The target was a bacterial Rieske domain-containing protein, a member of a family known for carrying an iron-sulfur cluster. Its sequence, which may represent a single domain of the protein, was: MAEAFVAVAKISEIPVGQLKPVEVAGKRLLVCHTAEGFYAVDDTCTHDDGPLAEGWLEGNAIECPRHGARFDVTTGKVLCLPAAAPIKTYPTHVNGDEVQVNVG

The starting design was a helical minibinder of 89 residues: SLERYLRELEGMGEEEAKRHIREVARRLVRAVREAGHVSDEERHEINMFFAEMKRVIKRQFASDSAVMNAVINEAKAAFIATRDAIEAQ

In silico complex, binder last:
Amino acid sequence: MAEAFVAVAKISEIPVGQLKPVEVAGKRLLVCHTAEGFYAVDDTCTHDDGPLAEGWLEGNAIECPRHGARFDVTTGKVLCLPAAAPIKTYPTHVNGDEVQVNVG
Amino acid sequence: SLERYLRELEGMGEEEAKRHIREVARRLVRAVREAGHVSDEERHEINMFFAEMKRVIKRQFASDSAVMNAVINEAKAAFIATRDAIEAQ
């Protein structure tokens, strides 16, 4: 098992309902703070490659700013057109006051 | 005129920025309701306006993450109100 959980943010940097782009090992990820906890996904919309960090988190759904594609950040699943492919999710947990992500 | 709202936002403090964003939201929702129909192209322009607003806020308040996040939260409410008005048609 890789011990590649890396601190990417403090909890205080990302209030509930907000998101923060981070870079881990050359990958651009989006850390999302929902009412259920912290989730990490690819920052790239699978429909048009737009940055999801410029979009909006509503509940567990991230909405791409370009054409309104929505994805469930807890599973990566597509919630509506025009996207047809899921986004990748990454294991995420809190250790102390840090959000940590495992990119594999 | 949307570009003007973004330029006016630069230089504002937290509370002024929030009031400005709420005013833009009220005007956009009213315009959407009065139009009765928003084309796909118009919806895209509105979406890009809110994306640019978020970028301006991040740049404007970069040194104070609590203030930045509070102003972003106002922009989020404005976006949601406008999107809901469009979808209600």

The site on the target centred on a strand bearing Trp56, Leu57 and Glu58, preceded by Ala53, Glu54 and Gly55. It also took in a patch formed by Glu13, Pro15, Gly17 and Gln18, and a stretch running from Glu63 through the loop of Pro65, Arg66 and His67 to Gly68 and Arg70. The binder faced this surface with its third and fourth helices. All structures and effects reported here were predicted by a structural model and, though plausible, have not been checked by experiment.

The first candidate carried K54L, in helix 3 of the binder, where Lys54 hydrogen-bonded to the backbone of the target's Ala53 and Gly55 and rested against Glu54 and Trp56. The mutation was predicted to impair binding severely, and the binder could no longer be placed on the target with confidence. Leucine offers a nonpolar surface but has no side-chain donor, so the loss of the bonds to the target backbone was the likely cause.

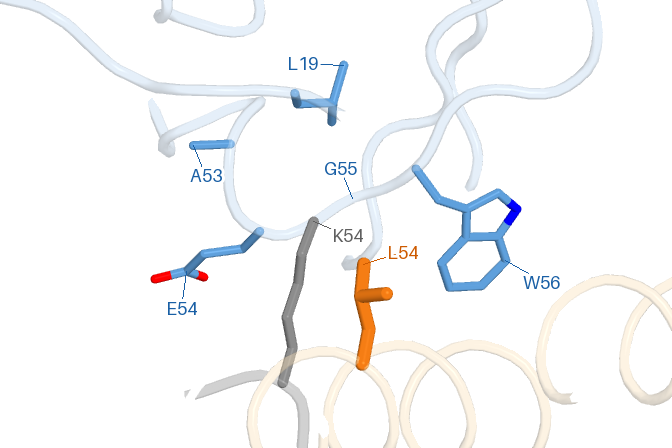
The K54L mutation, with the old side chain in gray, the new one in orange and target residues Leu19, Ala53, Glu54, Gly55 and Trp56 in blue. Throughout, dashed lines are the polar contacts of just the one model drawn; the text goes by what most predictions agree on, which may be fewer bonds.

In helix 4, K76Y replaced a lysine that lay against the target's Trp56 and hydrogen-bonded to the backbone of Gly17 and Leu57. This candidate was a poorer predicted binder than the starting design and yielded no reliable bound arrangement. A flexible lysine can reach between backbone carbonyls and donate to them simultaneously, which a rigid tyrosine probably could not.

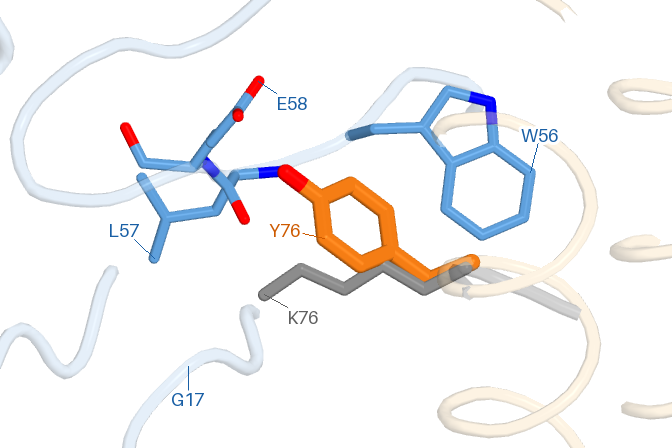
The K76Y variant laid onto the earlier design's pose, beside target residues Gly17, Trp56, Leu57 and Glu58.

The mutation N47Y altered a helix 3 asparagine that only grazed the target's Pro65 and Arg66. It was predicted to improve binding, and the candidate became the best design so far. Tyr47 settled against Pro65, although the binder's Ala75 lost its packing with the target's Trp56. Aromatic rings pair well with proline, and the larger side chain plausibly filled space that asparagine had left open.

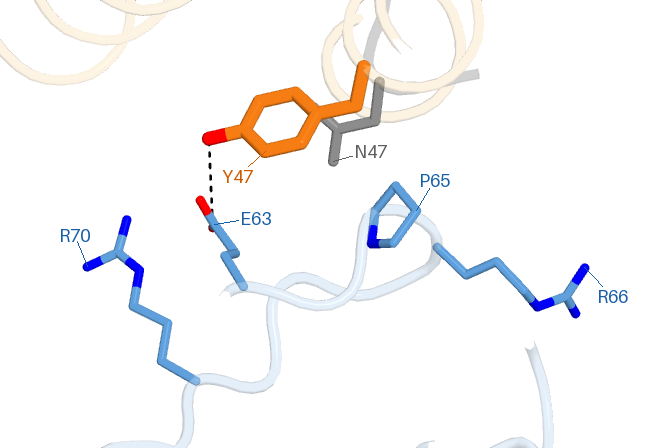
The N47Y mutation with target residues Glu63, Pro65, Arg66 and Arg70.

With Tyr47 in place, K54I changed the binder lysine that still bonded to the backbone of the target's Ala53 and Gly55 and touched Trp56. The substitution was expected to hurt greatly. No trustworthy complex emerged, which suggested that a branched hydrocarbon, whether isoleucine or leucine, could not stand in for the lysine's amino group.

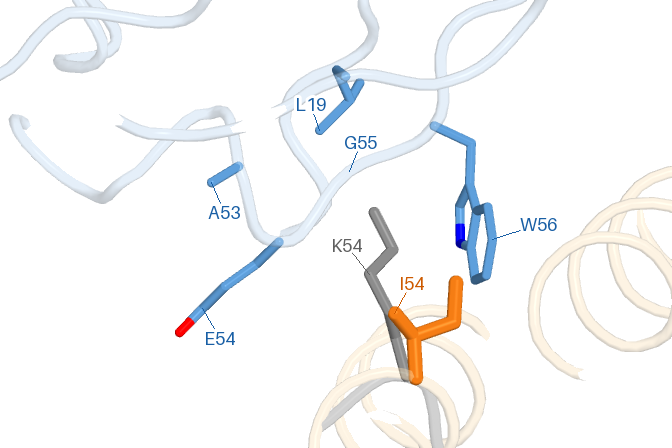
The K54I variant superimposed on the earlier design's pose, with target residues Leu19 and Ala53 to Trp56.

The next candidate carried N69S, in helix 4. The binder's Asn69 lay against the target's Pro15 and Gln18 and bonded to Gln18 through its own backbone. Serine was predicted to diminish binding. It kept the backbone bond and added a side-chain bond to Gln18, but gave up the packing. Elsewhere, the binder's Arg43 gained a bond to the backbone of the target's His67, while Tyr47 and Ala75 met the target's Gly68 and Trp56, respectively. Covering Pro15 and Gln18 may have been worth more than these additions.

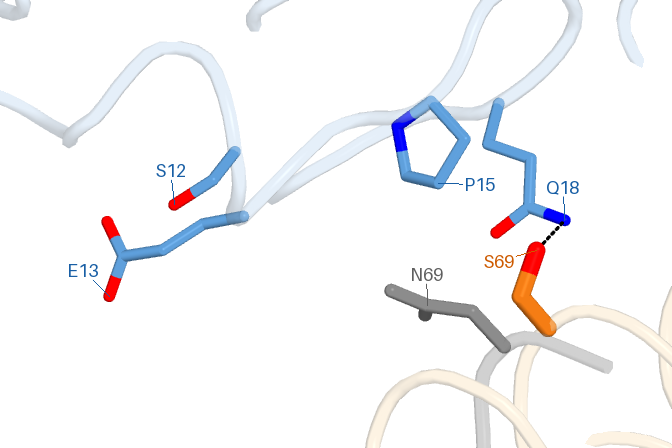
The N69S mutation near target residues Ser12, Glu13, Pro15 and Gln18.

One turn along helix 4, I72M replaced an isoleucine in marginal contact with the target's Gln18 and Trp56. The change was predicted to be harmful. Methionine did fit against both residues, so the contacts did not explain the result.

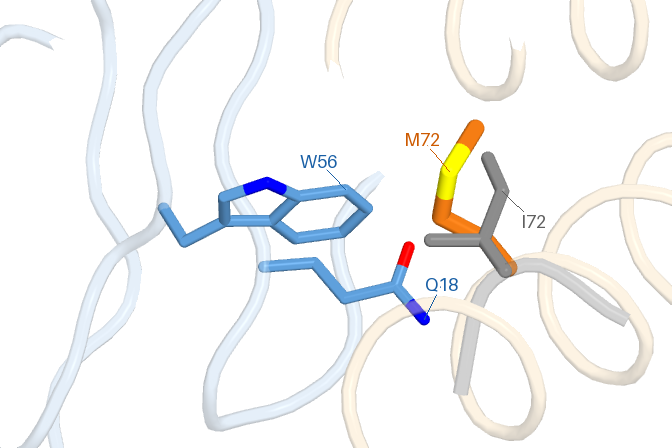
The I72M mutation with target residues Gln18 and Trp56.

The mutation A75R put arginine in place of a helix 4 alanine that just brushed the target's Trp56. This candidate was a far poorer predicted binder, and its position on the target was left uncertain. There may have been too little room beside the tryptophan for a long, charged side chain, although no other substitution was tried here.

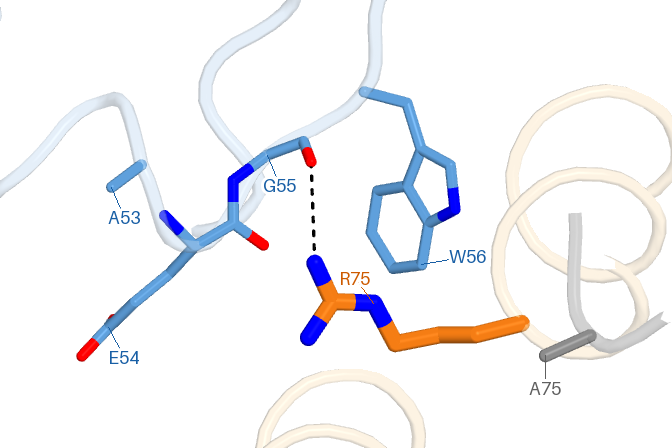
The A75R mutation beside target residues Ala53, Glu54, Gly55 and Trp56.

Further along the same helix, R83H exchanged an arginine that formed a salt bridge with the target's Glu58 while sitting near the positive charge of its Arg70. Histidine was predicted to impair binding sharply, and no dependable binding mode was found. Being shorter and mostly uncharged, it probably forfeited the salt bridge, at a cost greater than any relief from repulsion.

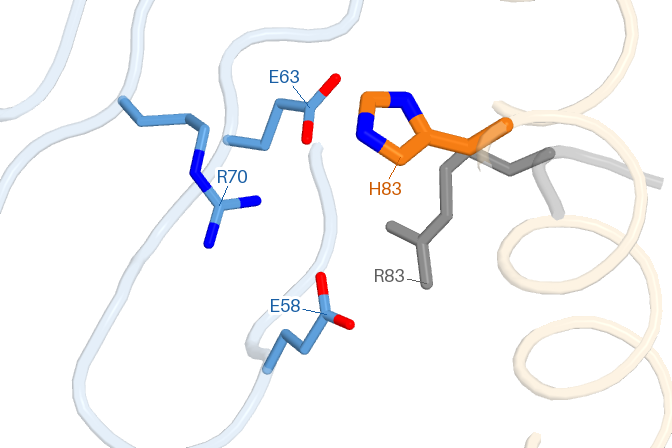
The R83H mutation with target residues Glu58, Glu63 and Arg70.

In helix 3, R43A shortened an arginine that lightly touched the target's Arg66, His67 and Gly68. The mutation was expected to hurt. Alanine made no lasting contact with the target. The binder's Lys54 and Ala75 gained packing against the target's Glu54 and Trp56, respectively, but its Asn73 lost a hydrogen bond to the target's Gln18. Even a loosely engaged arginine may therefore have helped to set the binder's orientation.

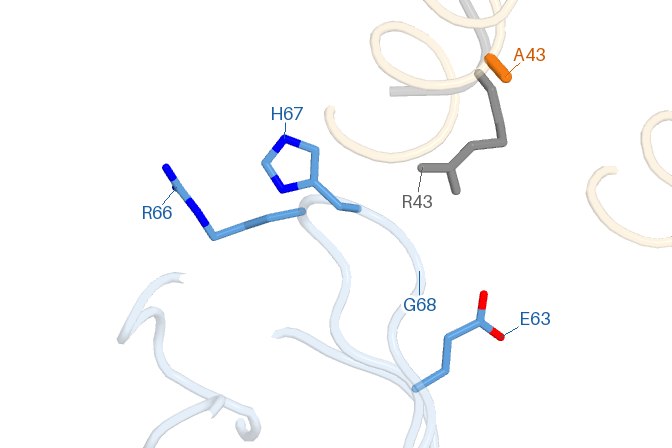
The R43A mutation near target residues Glu63, Arg66, His67 and Gly68.

The candidate K54E, again built on the N47Y design, reversed the charge of the lysine that contacted the target's Trp56 and the backbone of Ala53 and Gly55. It was predicted to be very harmful, leaving no convincing placement of the binder. Glutamate cannot donate hydrogen bonds to carbonyl oxygens, a likely shortcoming shared with leucine and isoleucine, and the target's own Glu54 may also have repelled it.

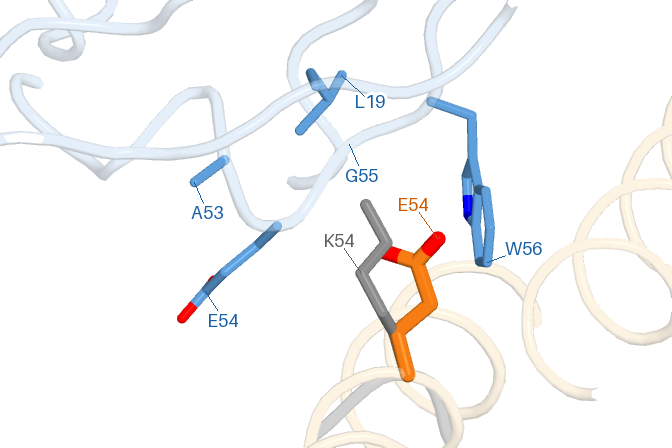
The K54E variant laid onto the earlier design's pose, with target residues Leu19 and Ala53 to Trp56.

The mutation F79H changed a helix 4 phenylalanine that leaned on the target's Trp56. It was predicted to boost binding and joined N47Y in the best design so far. His79 stayed against Trp56 and also touched and hydrogen-bonded to the target's Glu63. A flat but polar ring probably suited this boundary between aromatic and acidic surface. Other contacts shifted as well: the binder's Tyr47 reached the target's His67 and Gly68, and Ala75 regained Trp56. The binder's Phe50 drew away from Trp56, and its Asn69 lost both the contact with Pro15 and the backbone bond to Gln18.

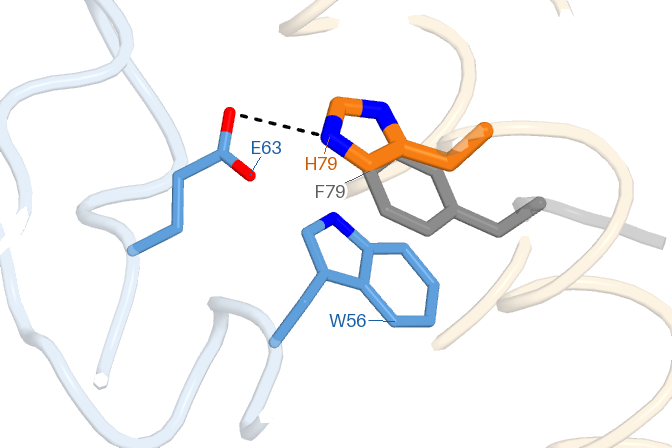
The F79H mutation with target residues Trp56 and Glu63.

From this design, H79I replaced the histidine that touched the target's Trp56 and bonded to Glu63. Isoleucine was predicted to diminish binding greatly, and the complex could not be modelled reliably. It has neither the flat ring common to phenylalanine and histidine nor the polar atoms of the latter, so it presumably served both target residues poorly.

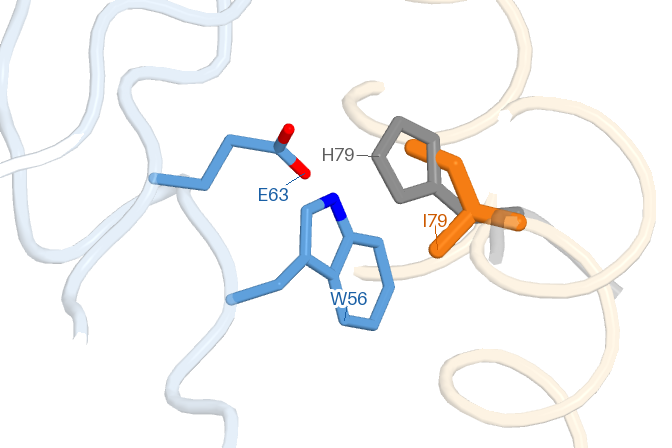
The H79I mutation beside target residues Trp56 and Glu63.

The candidate Y47Q altered the binder tyrosine that now lay across the target's Arg66, His67 and Gly68. It was a poorer predicted binder than the best design so far. Glutamine hydrogen-bonded to the target's Glu63 and the backbone of Cys64, and rested on Pro65 and Arg66. Since tyrosine outperformed both asparagine and glutamine, a broad ring seemed to suit this loop better than an amide, whose hydrogen bonds must first repay the cost of shedding water.

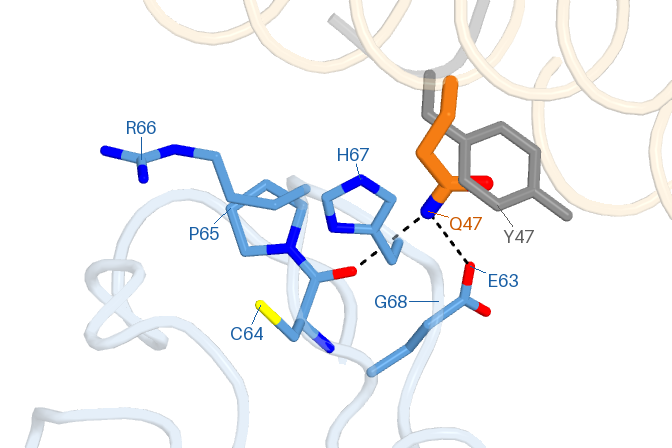
The Y47Q mutation with target residues Glu63 to Gly68.

The mutation R83Y removed a binder arginine that by this stage formed salt bridges with the target's Glu58 and Glu63 and lay against the like-charged Arg70. It was expected to hurt badly, and no well-defined complex resulted. As with histidine, the simplest inference was that a ring could not replace a long, positively charged side chain beside these glutamates.

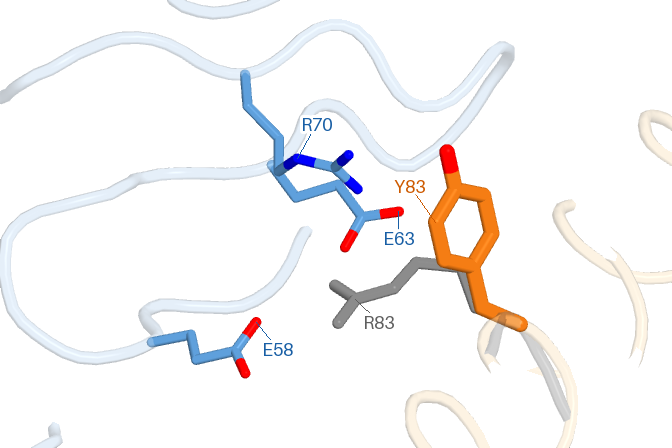
The R83Y variant superimposed on the earlier design's pose, near target residues Glu58, Glu63 and Arg70.

In N69Y, tyrosine replaced a binder asparagine whose only remaining contact was with the target's Gln18. The mutation was predicted to be helpful and was carried forward with N47Y and F79H. Tyr69 covered the target's Pro15 and Gln18 and hydrogen-bonded to the backbone of Glu13. Taken with the serine result, this suggested that the position rewarded a side chain large enough to span the patch.

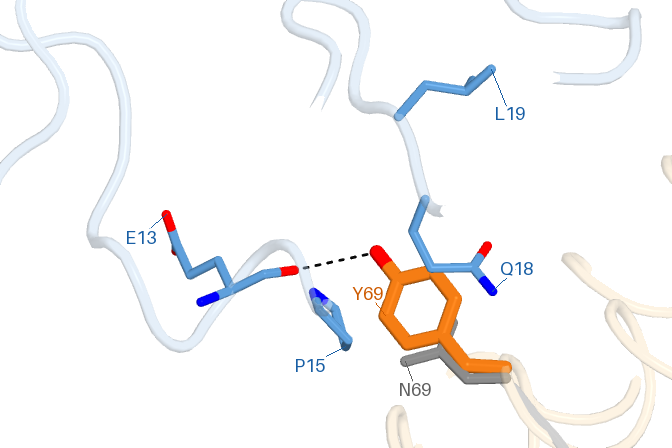
The N69Y mutation with target residues Glu13, Pro15, Gln18 and Leu19.

On that background, K76R changed the lysine that bonded to the backbone of the target's Gly17 and Leu57 and lay along Trp56. The exchange was predicted to be harmless but brought no clear gain, so lysine stayed. Arginine kept the contacts with Gly17 and Trp56 but not the bond to Leu57, and the binder's Arg83 came to rest against the target's Arg70. Another long, positive donor could apparently do much the same job.

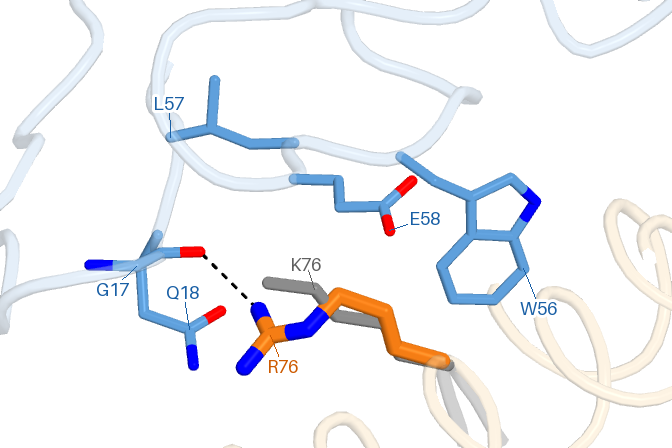
The K76R mutation among target residues Gly17, Gln18, Trp56, Leu57 and Glu58.

The candidate K76L placed leucine at the same position, where lysine linked the target's Gly17 and Leu57 and touched Trp56. It was predicted to impair binding heavily, with no credible placement on the target. As arginine was tolerated while tyrosine and leucine were not, the position probably required a positively charged donor that could reach the target backbone.

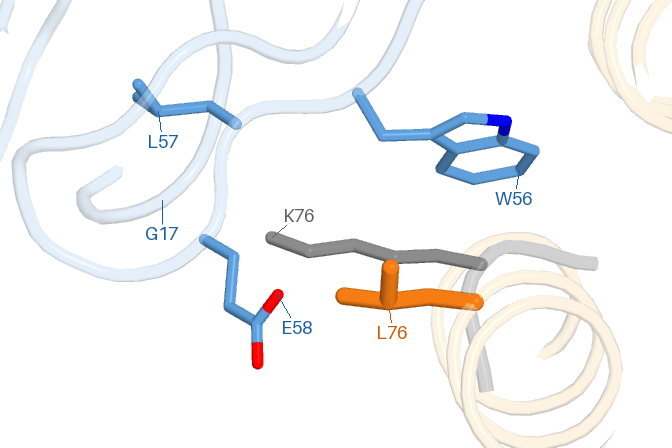
The K76L mutation beside target residues Gly17, Trp56, Leu57 and Glu58.

The best design overall combined N47Y, F79H and N69Y. It was a far better predicted binder than the starting design, and its interface was modelled with confidence. Its sequence was: SLERYLRELEGMGEEEAKRHIREVARRLVRAVREAGHVSDEERHEIYMFFAEMKRVIKRQFASDSAVMYAVINEAKAAHIATRDAIEAQ

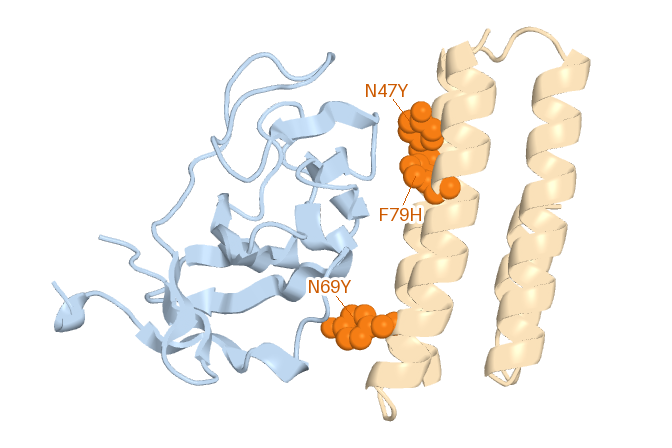
The whole final complex, with the target in pale blue, the binder in pale orange and the side chains that differ from the start as orange spheres.

Taken together, the predictions favored a binder that surrounded the target's Trp56 and anchored itself with long, positive side chains. These were lysine at binder position 54 for the backbone of Ala53 and Gly55, lysine or arginine at 76 for the backbone around Gly17, and arginine at 83 for Glu58 and Glu63. Around these anchors they favored rings with polar groups: tyrosine at 47 against the target's His67 and Gly68, tyrosine at 69 over Pro15 and Gln18, and histidine at 79 between Trp56 and Glu63. The final model also showed the binder's His44 and Met48 on the target's Arg66, and salt bridges from its Arg55 and Glu87 to the target's Glu54 and Arg70, respectively, though no mutation tested their importance.

The predictions argued against uncharged replacements at the anchors, an acid at binder position 54, arginine in place of the small Ala75, and isoleucine in place of the ring at 79. Less strongly, they argued against trimming the binder's Arg43. They also cautioned against judging a mutation by its new contacts alone, since serine at 69, methionine at 72 and glutamine at 47 each made fresh ones and were each expected to weaken binding.